Designing a nanobody against small ribosomal subunit protein uS9

The target, uS9: MAENQYYGTGRRKSSAARVFIKPGNGKIVINQRSLEQYFGRETARMVVRQPLELVDMVEKLDLYITVKGGGISGQAGAIRHGITRALMEYDESLRGELRKAGFVTRDARQVERKKVGLRKARRRPQFSKR

The starting nanobody: QVQLVETGGGLVQPGGSLRLSCAASGFGSIITRMGWARQVPGKGLEWVSYIYRDGDAYYQDSVKGRFTISRDNAKSTVYLQMNSLKPEDTAVYYCATLSYSLVVLGLSWSWGQGTQVTVSS

A model of the two together, with the target as the first chain:
């Protein structure tokens, strides 16, 4: 029987994060606050969600996170790294895709140029006007 | 961009069966969710079924127990087995995929051209 809780740690600059994931309905708690309460900046919230969106688990997992040290961007990066490592513990077959996106390593790659403004299309299927 | 190739539509009598198939391909994208929507005459598009990479699936109530969705992740192909077909299942059926772009780091839906399913005596 699979465990209901999976764990990962993440680091970025001077920030460190501890991430617990379990089956759920999309709750994200950071230092006992919601994602929206903890990160006022949309770009930081987007960084946190990226690995969950890639594996299509945003609505299927609850996350409980503690983070310390550094500033907003470092903390968001540390959290993303920790989520990625917890996801690989959850399902090892996700490793390749998470690596292709650059989420497995601690540090951003040459593609760290900001990709702000990405929409949250994953919440509800929508029909394309193709 | 993700490209979709659909097969399996046609004319069938009530109570019959059809199997739809849709193969997806695309560079720079990861296919996450796959499924089928349909355009019933006189109505808008509606989701019929979709399936996550891990096999978890959604079905609209009117097809539960009659339709089965499945996927082959190695081939990036989704299937819809439609049994006990009824005249109200007559529609154009569209394959759809949700994919994650490794270029813009985000999700988008892609749609096929559609295949006609007609259930009539």
């Amino acid at each position: 029987m699979a465990e209901n809780q999976y764990y990962g740690t993440g680091r970025r600059k001077s920030s460190a994060a501890r991430v617990f994931i379990k089956p759920g309905n999309g709750k994200i708690v950071i230092n006992q606050r919601s994602l929206e309460q903890y990160f006022g900046r949309e770009t930081a919230r987007m960084v946190v969600r990226q690995p969950l969106e890639l594996v299509d688990m945003v609505e299927k997992l609850d996350l409980y996170i503690t983070v310390k040290g550094g500033g907003i961007s470092g903390q968001a990066g540390a959290i993303r790294h920790g989520i990625t490592r917890a996801l690989m513990e959850y399902d090892e077959s996700l490793r390749g895709e998470l690596r292709k996106a650059g989420f497995v390593t601690r540090d951003a790659r040459q593609v760290e140029r900001k990709k702000v403004g990405l929409r949250k299309a994953r919440r509800r299927p929508q029909f394309s006007k193709r | 961009q993700v490209q979709l190739v659909e097969t399996g539509g046609g004319l069938v009598q009530p109570g019959g069966s059809l199997r739809l198939s849709c193969a997806a391909s695309g560079f720079g994208s990861i296919i996450t969710r796959m499924g089928w929507a349909r355009q019933v005459p006189g109505k808008g598009l509606e989701w019929v079924s979709y399936i996550y990479r891990d096999g978890d699936a959604y079905y609209q109530d009117s097809v539960k127990g009659r339709f089965t969705i499945s996927r082959d992740n190695a081939k990036s192909t989704v299937y819809l087995q439609m049994n006990s077909l009824k005249p109200e299942d007559t529609a154009v059926y569209y394959c759809a995929t949700l994919s994650y772009s490794l270029v813009v780091l985000g999700l988008s839906w892609s749609w096929g051209q559609g295949t006609q399913v007609t259930v009539s005596s």

Numbering runs sequentially along each chain, with no antibody scheme. The nanobody's binding loops, CDR1, CDR2 and CDR3, meet a largely charged site on the target: Glu53, Leu54, Glu97, Lys100 and Ala101 in helices, and Asp56 and Lys60 in a loop. Its framework also rests against target Phe127.

Each mutant is made from, and compared with, the best design so far, called the incumbent. All structures and effects on binding here come from computation, not experiment.

Q: What does Tyr52→Gly do in the binder's CDR2?

A: Predicted binding is about unchanged, so the starting design stays. The tyrosine lies against target Asp56 and Lys60, whereas glycine, with no side chain, makes no lasting contact. The nanobody shifts position, which may offset the loss.

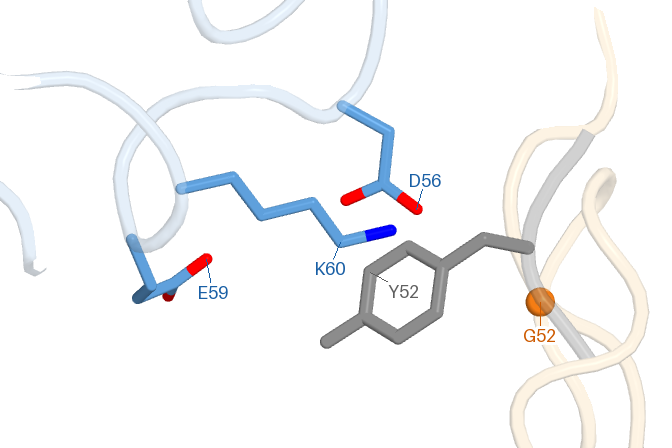
Tyr52→Gly, with the old side chain in gray, the new residue in orange and target Asp56, Glu59 and Lys60 in blue. Each close-up shows one of several predicted models, with close polar atoms joined by dashes; a bond that most other predictions lack is treated as absent in the text.

Q: How does the binder fare with Ser29→Thr in CDR1 and Leu105→Asn in CDR3?

A: This mutant outperforms the incumbent in silico, and both substitutions are carried forward. Neither serine nor threonine at 29 holds a contact with the target. Leu105 only grazes target Gln50, and the polar asparagine grazes Gln50 and Leu118. Elsewhere, binder Arg33 gains a salt bridge to target Glu59. That may explain the gain, but neither substitution can be credited alone.

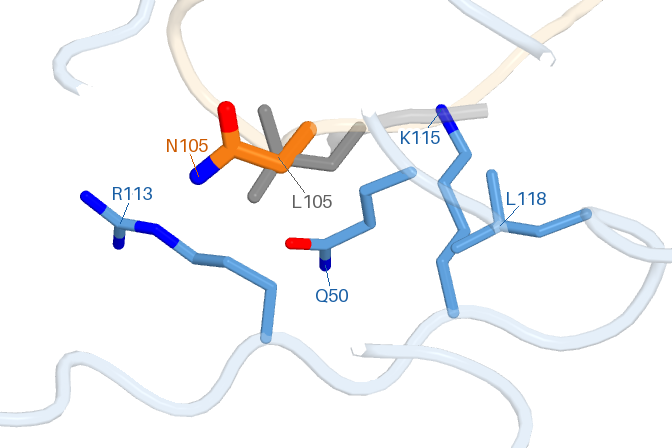
Leu105→Asn, with target Gln50, Arg113, Lys115 and Leu118.

Q: What follows from Asn105→His at the same CDR3 position?

A: Histidine is predicted to improve binding, and this mutant becomes the incumbent. The pose shifts, and the asparagine's glancing contacts give way to packing against target Gln50 and Phe103. A flat ring plausibly offers the phenylalanine more surface than a short amide does.

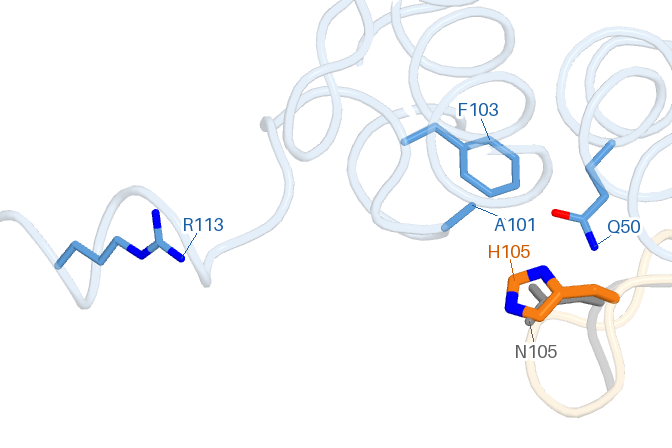
Asn105→His, with target Gln50, Ala101, Phe103 and Arg113.

Q: Does Leu98→Arg in the binder's CDR3 make a difference?

A: It performs about the same in silico and is not kept. Arginine could in principle pair with the acidic target Asp56, but like the leucine it only brushes that residue. A nearby opposite charge does not guarantee a salt bridge.

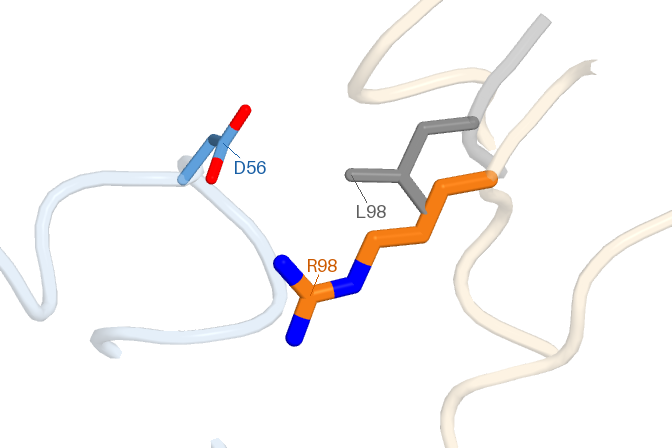
Leu98→Arg, with target Asp56.

Q: What is the effect of Tyr100→Asp in the binder's CDR3?

A: The mutant is predicted to bind far worse. Tyr100 rests on target Glu53 and Leu54, and with aspartate the nanobody cannot be placed reliably, so there are no new contacts to read. Losing the broad ring probably hurts, and an acid beside Glu53 may add repulsion.

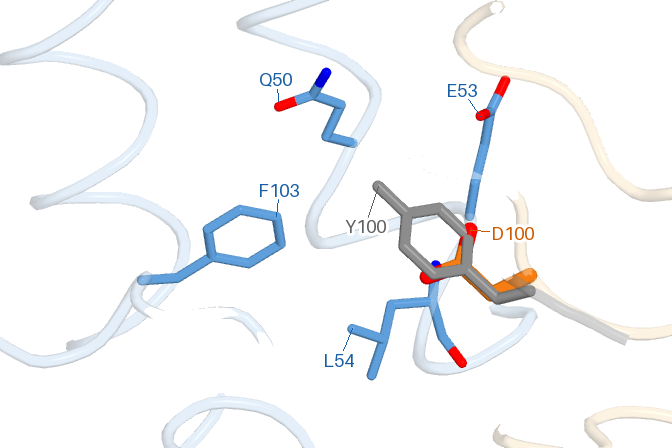
Tyr100→Asp laid onto the incumbent's pose, with target Gln50, Glu53, Leu54 and Phe103.

Q: What happens when the binder takes Arg33→Ala in CDR1 with Leu98→Met in CDR3?

A: The pair is predicted to impair binding severely, and no dependable pose emerges. In the incumbent, Arg33 forms a salt bridge with target Asp56, which Leu98 hardly reaches. Alanine cannot make that bridge, so it is the likelier culprit, though this mutant does not separate the two substitutions.

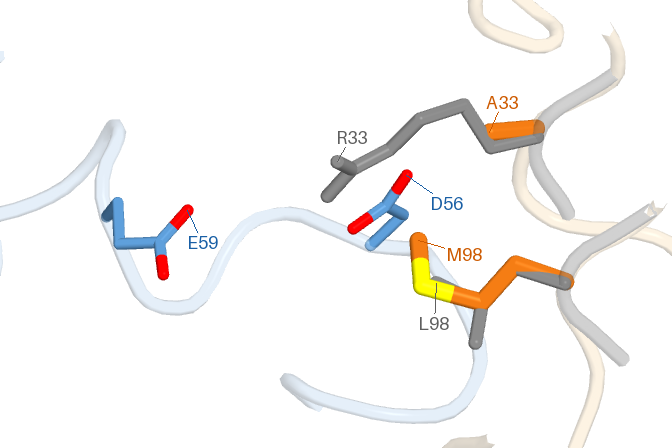
Arg33→Ala and Leu98→Met laid onto the incumbent's pose, with target Asp56 and Glu59.

Q: How does Asp54→Trp in the binder's CDR2 compare?

A: It comes out level in silico, and the incumbent stands. The aspartate's salt bridge to target Lys60 is replaced by tryptophan packing against target Asp56, Met57 and Lys60. The large ring's surface seems to make up for the lost charge pair.

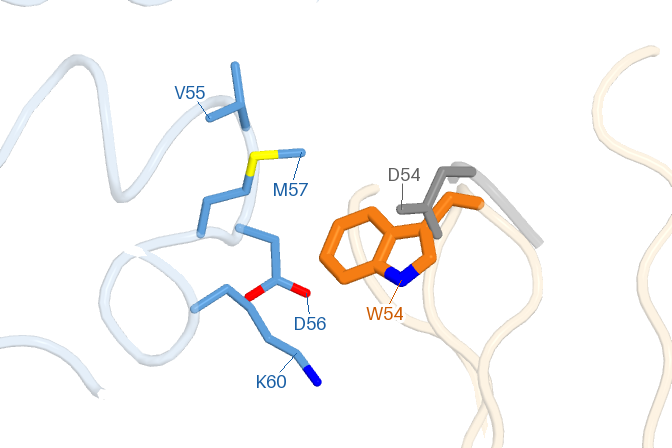
Asp54→Trp, with target Val55, Asp56, Met57 and Lys60.

Q: What comes of Leu107→Val in the binder's CDR3?

A: The mutant is predicted to bind better and takes over as incumbent. Both side chains sit against target Glu53, so the contacts do not explain the gain. The shorter, branched valine may fit more easily or steady the loop.

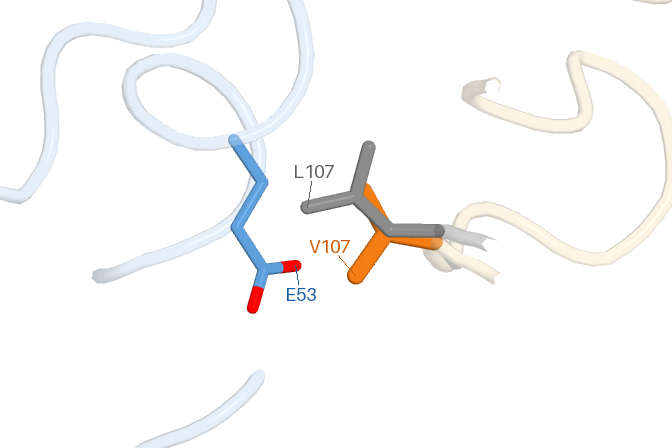
Leu107→Val, with target Glu53.

Q: What does the binder's CDR1 substitution Arg33→Ala do by itself?

A: It underperforms by a wide margin in silico. In this incumbent, Arg33 lies against target Asp56 and forms salt bridges with both Asp56 and Glu59. Alanine has neither the reach nor the charge, and the mutant's placement is uncertain. This substitution is therefore enough for a large predicted loss without any change at 98.

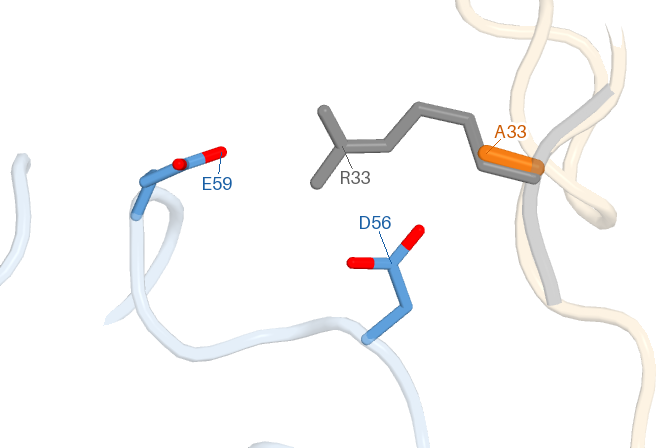
Arg33→Ala superimposed on the incumbent's pose, with target Asp56 and Glu59.

Q: How does the binder respond to Tyr52→Arg in CDR2?

A: Predicted binding hardly moves, and tyrosine stays. By now Tyr52 hydrogen-bonds to target Glu59 as well as packing against Asp56 and Lys60. Arginine keeps that packing, forms salt bridges with target Asp56 and Glu59, and hydrogen-bonds to the Asp56 backbone. The pose shifts, and binder Arg53 gains packing against target Glu97. However, the new positive charge is close to target Lys60, and that repulsion, along with the cost of stripping water from charged groups, may cancel the gains.

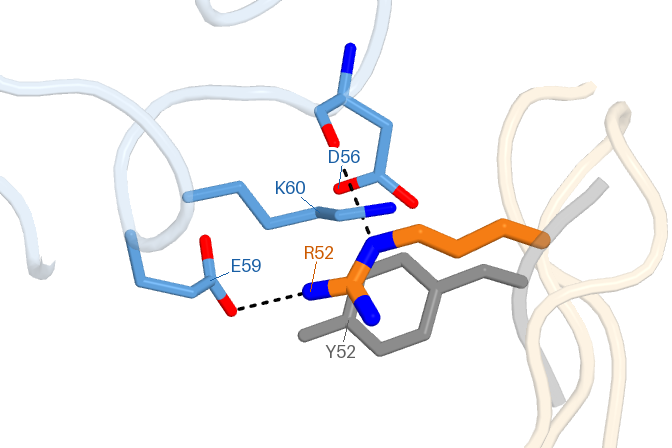
Tyr52→Arg, with target Asp56, Glu59 and Lys60.

Q: What about Tyr100→Lys in the binder's CDR3?

A: Lysine is predicted to impair binding greatly. A positive charge might seem to suit target Glu53, yet the mutant yields no trustworthy pose. Since an acid also fares badly here, the ring's packing on Glu53 and Leu54 appears to matter more than charge.

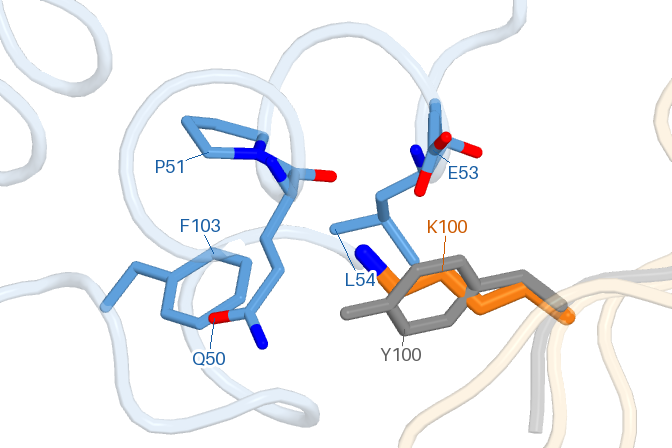
Tyr100→Lys laid onto the incumbent's pose, with target Gln50, Pro51, Glu53, Leu54 and Phe103.

Q: Where do Arg33→Tyr in CDR1 and Tyr100→Gly in CDR3 leave the binder?

A: It is predicted to bind much worse, and its position on the target is unresolved. Tyrosine at 33 cannot form the salt bridges to target Asp56 and Glu59, while glycine at 100 has no side chain to lay on Glu53 and Leu54. Both losses probably count, in unknown proportion.

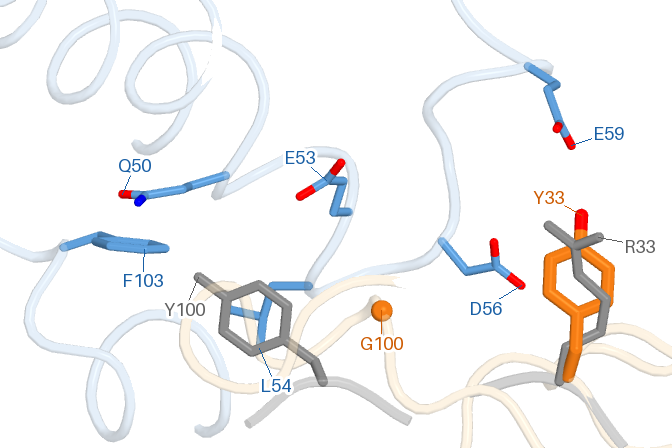
Arg33→Tyr and Tyr100→Gly superimposed on the incumbent's pose, with target Glu53, Leu54, Asp56 and Glu59.

Q: How does His105→Tyr play out in the binder's CDR3?

A: In silico, it underperforms the incumbent heavily. His105 now sits against target Ala101 and Phe103. Tyrosine keeps both contacts, adds packing on target Gln50 and hydrogen-bonds to the Ala101 backbone, so the contacts do not account for the loss. The longer side chain may carry a cost in fit.

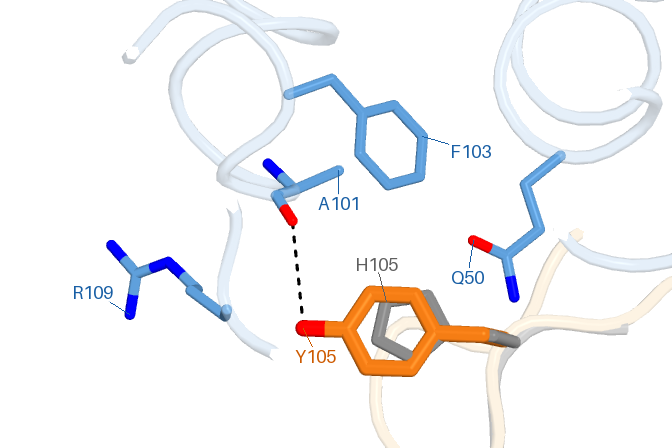
His105→Tyr, with target Gln50, Ala101, Phe103 and Arg109.

Q: What results from Thr32→Glu in the binder's CDR1 together with Asp54→Leu in CDR2?

A: Binding is predicted to be far worse, with no reliable arrangement of the complex. Thr32 packs against target Asp56, where a glutamate could be repelled, and leucine gives up the salt bridge to target Lys60. Tryptophan at 54 loses that bridge without penalty, so suspicion leans toward Glu32, but neither substitution is tested alone.

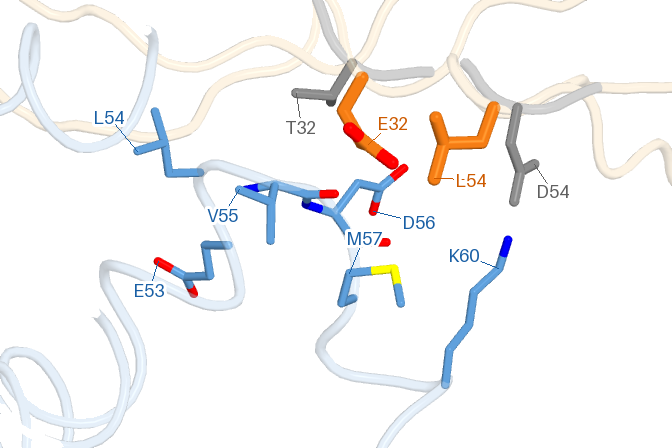
Thr32→Glu and Asp54→Leu laid onto the incumbent's pose, with target Glu53 through Met57 and Lys60.

Q: What does Tyr100→Arg do in the binder's CDR3?

A: The mutant strongly underperforms in silico and cannot be positioned with confidence. Arginine is long and ends in a flat group, but that charged group apparently cannot stand in for an aromatic ring against target Glu53 and the hydrophobic Leu54.

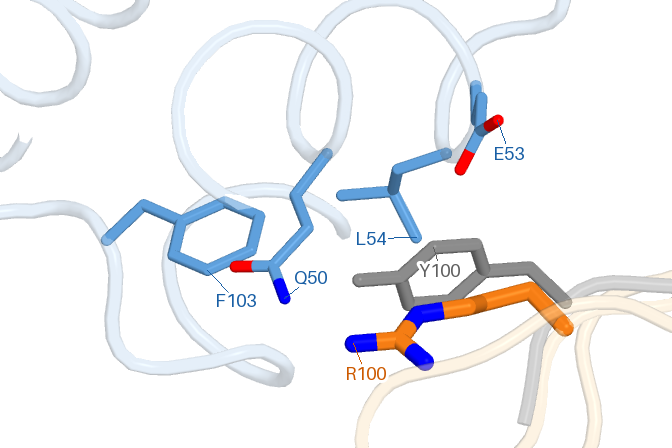
Tyr100→Arg superimposed on the incumbent's pose, with target Gln50, Glu53, Leu54 and Phe103.

Q: How does Tyr100→Trp fare at the same position?

A: It is predicted to bind worse, though the drop is smaller than with the charged replacements. Tryptophan preserves the packing on target Glu53 and Leu54 and extends to Gln50 and Phe103. Meanwhile, binder His105 loses its packing on target Ala101 and Phe103, which suggests that the bigger ring crowds out a useful neighbor.

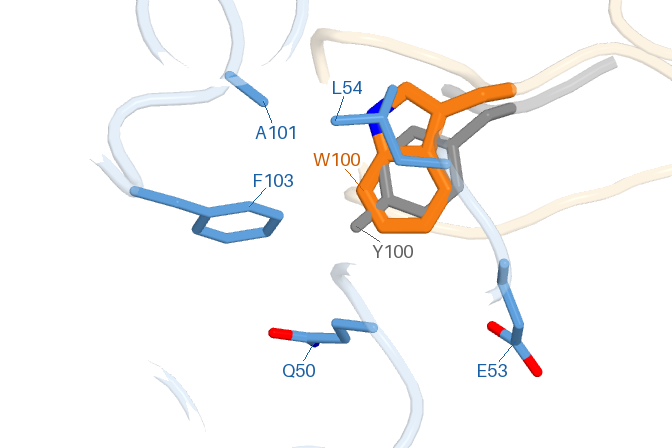
Tyr100→Trp, with target Gln50, Glu53, Leu54, Ala101 and Phe103.

The best design overall carries Ser29→Thr, Leu105→His (by way of asparagine) and Leu107→Val. It is predicted to bind far better than the starting nanobody, with moderate confidence in the modelled interface.

Its sequence: QVQLVETGGGLVQPGGSLRLSCAASGFGTIITRMGWARQVPGKGLEWVSYIYRDGDAYYQDSVKGRFTISRDNAKSTVYLQMNSLKPEDTAVYYCATLSYSLVVHGVSWSWGQGTQVTVSS

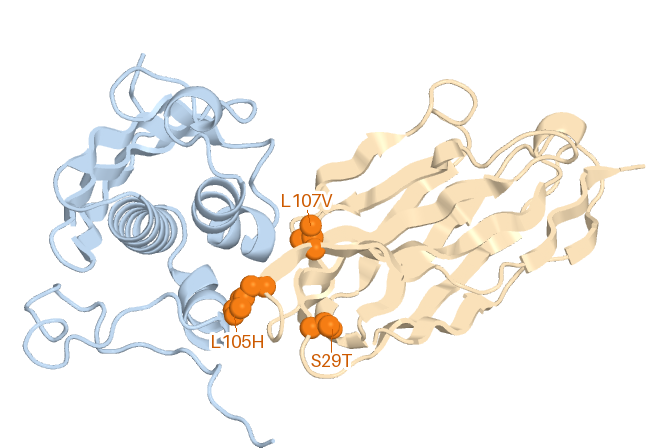
The whole final complex, with the target in pale blue, the binder in pale orange and the side chains that differ from the start as orange spheres.

For this site on uS9, the predictions favor a binder anchored by Arg33 and Tyr100. Position 33 calls for a long, positive side chain that reaches target Asp56 and Glu59. Position 100 calls for a tyrosine-sized aromatic ring over target Glu53 and Leu54. Histidine is the best residue tried at binder position 105, against target Ala101 and Phe103, and valine is preferred to leucine at 107, beside target Glu53.

Binder positions 52 and 54, near target Lys60, are more forgiving and accept very different side chains with little predicted change. Other contacts persist but go untested: binder Ile30 with target Leu54 and Glu97, binder Arg53 with target Glu97, and binder Leu102 with target Lys100 and Ala101.

In the binder, the predictions argue against removing Arg33, putting either charge at 100, or enlarging the rings at 100 and 105. More tentatively, they disfavor an acid at 32, facing target Asp56. Extra contacts alone are no sign of better predicted binding, especially when they bring like charges together or come at a neighbor's expense.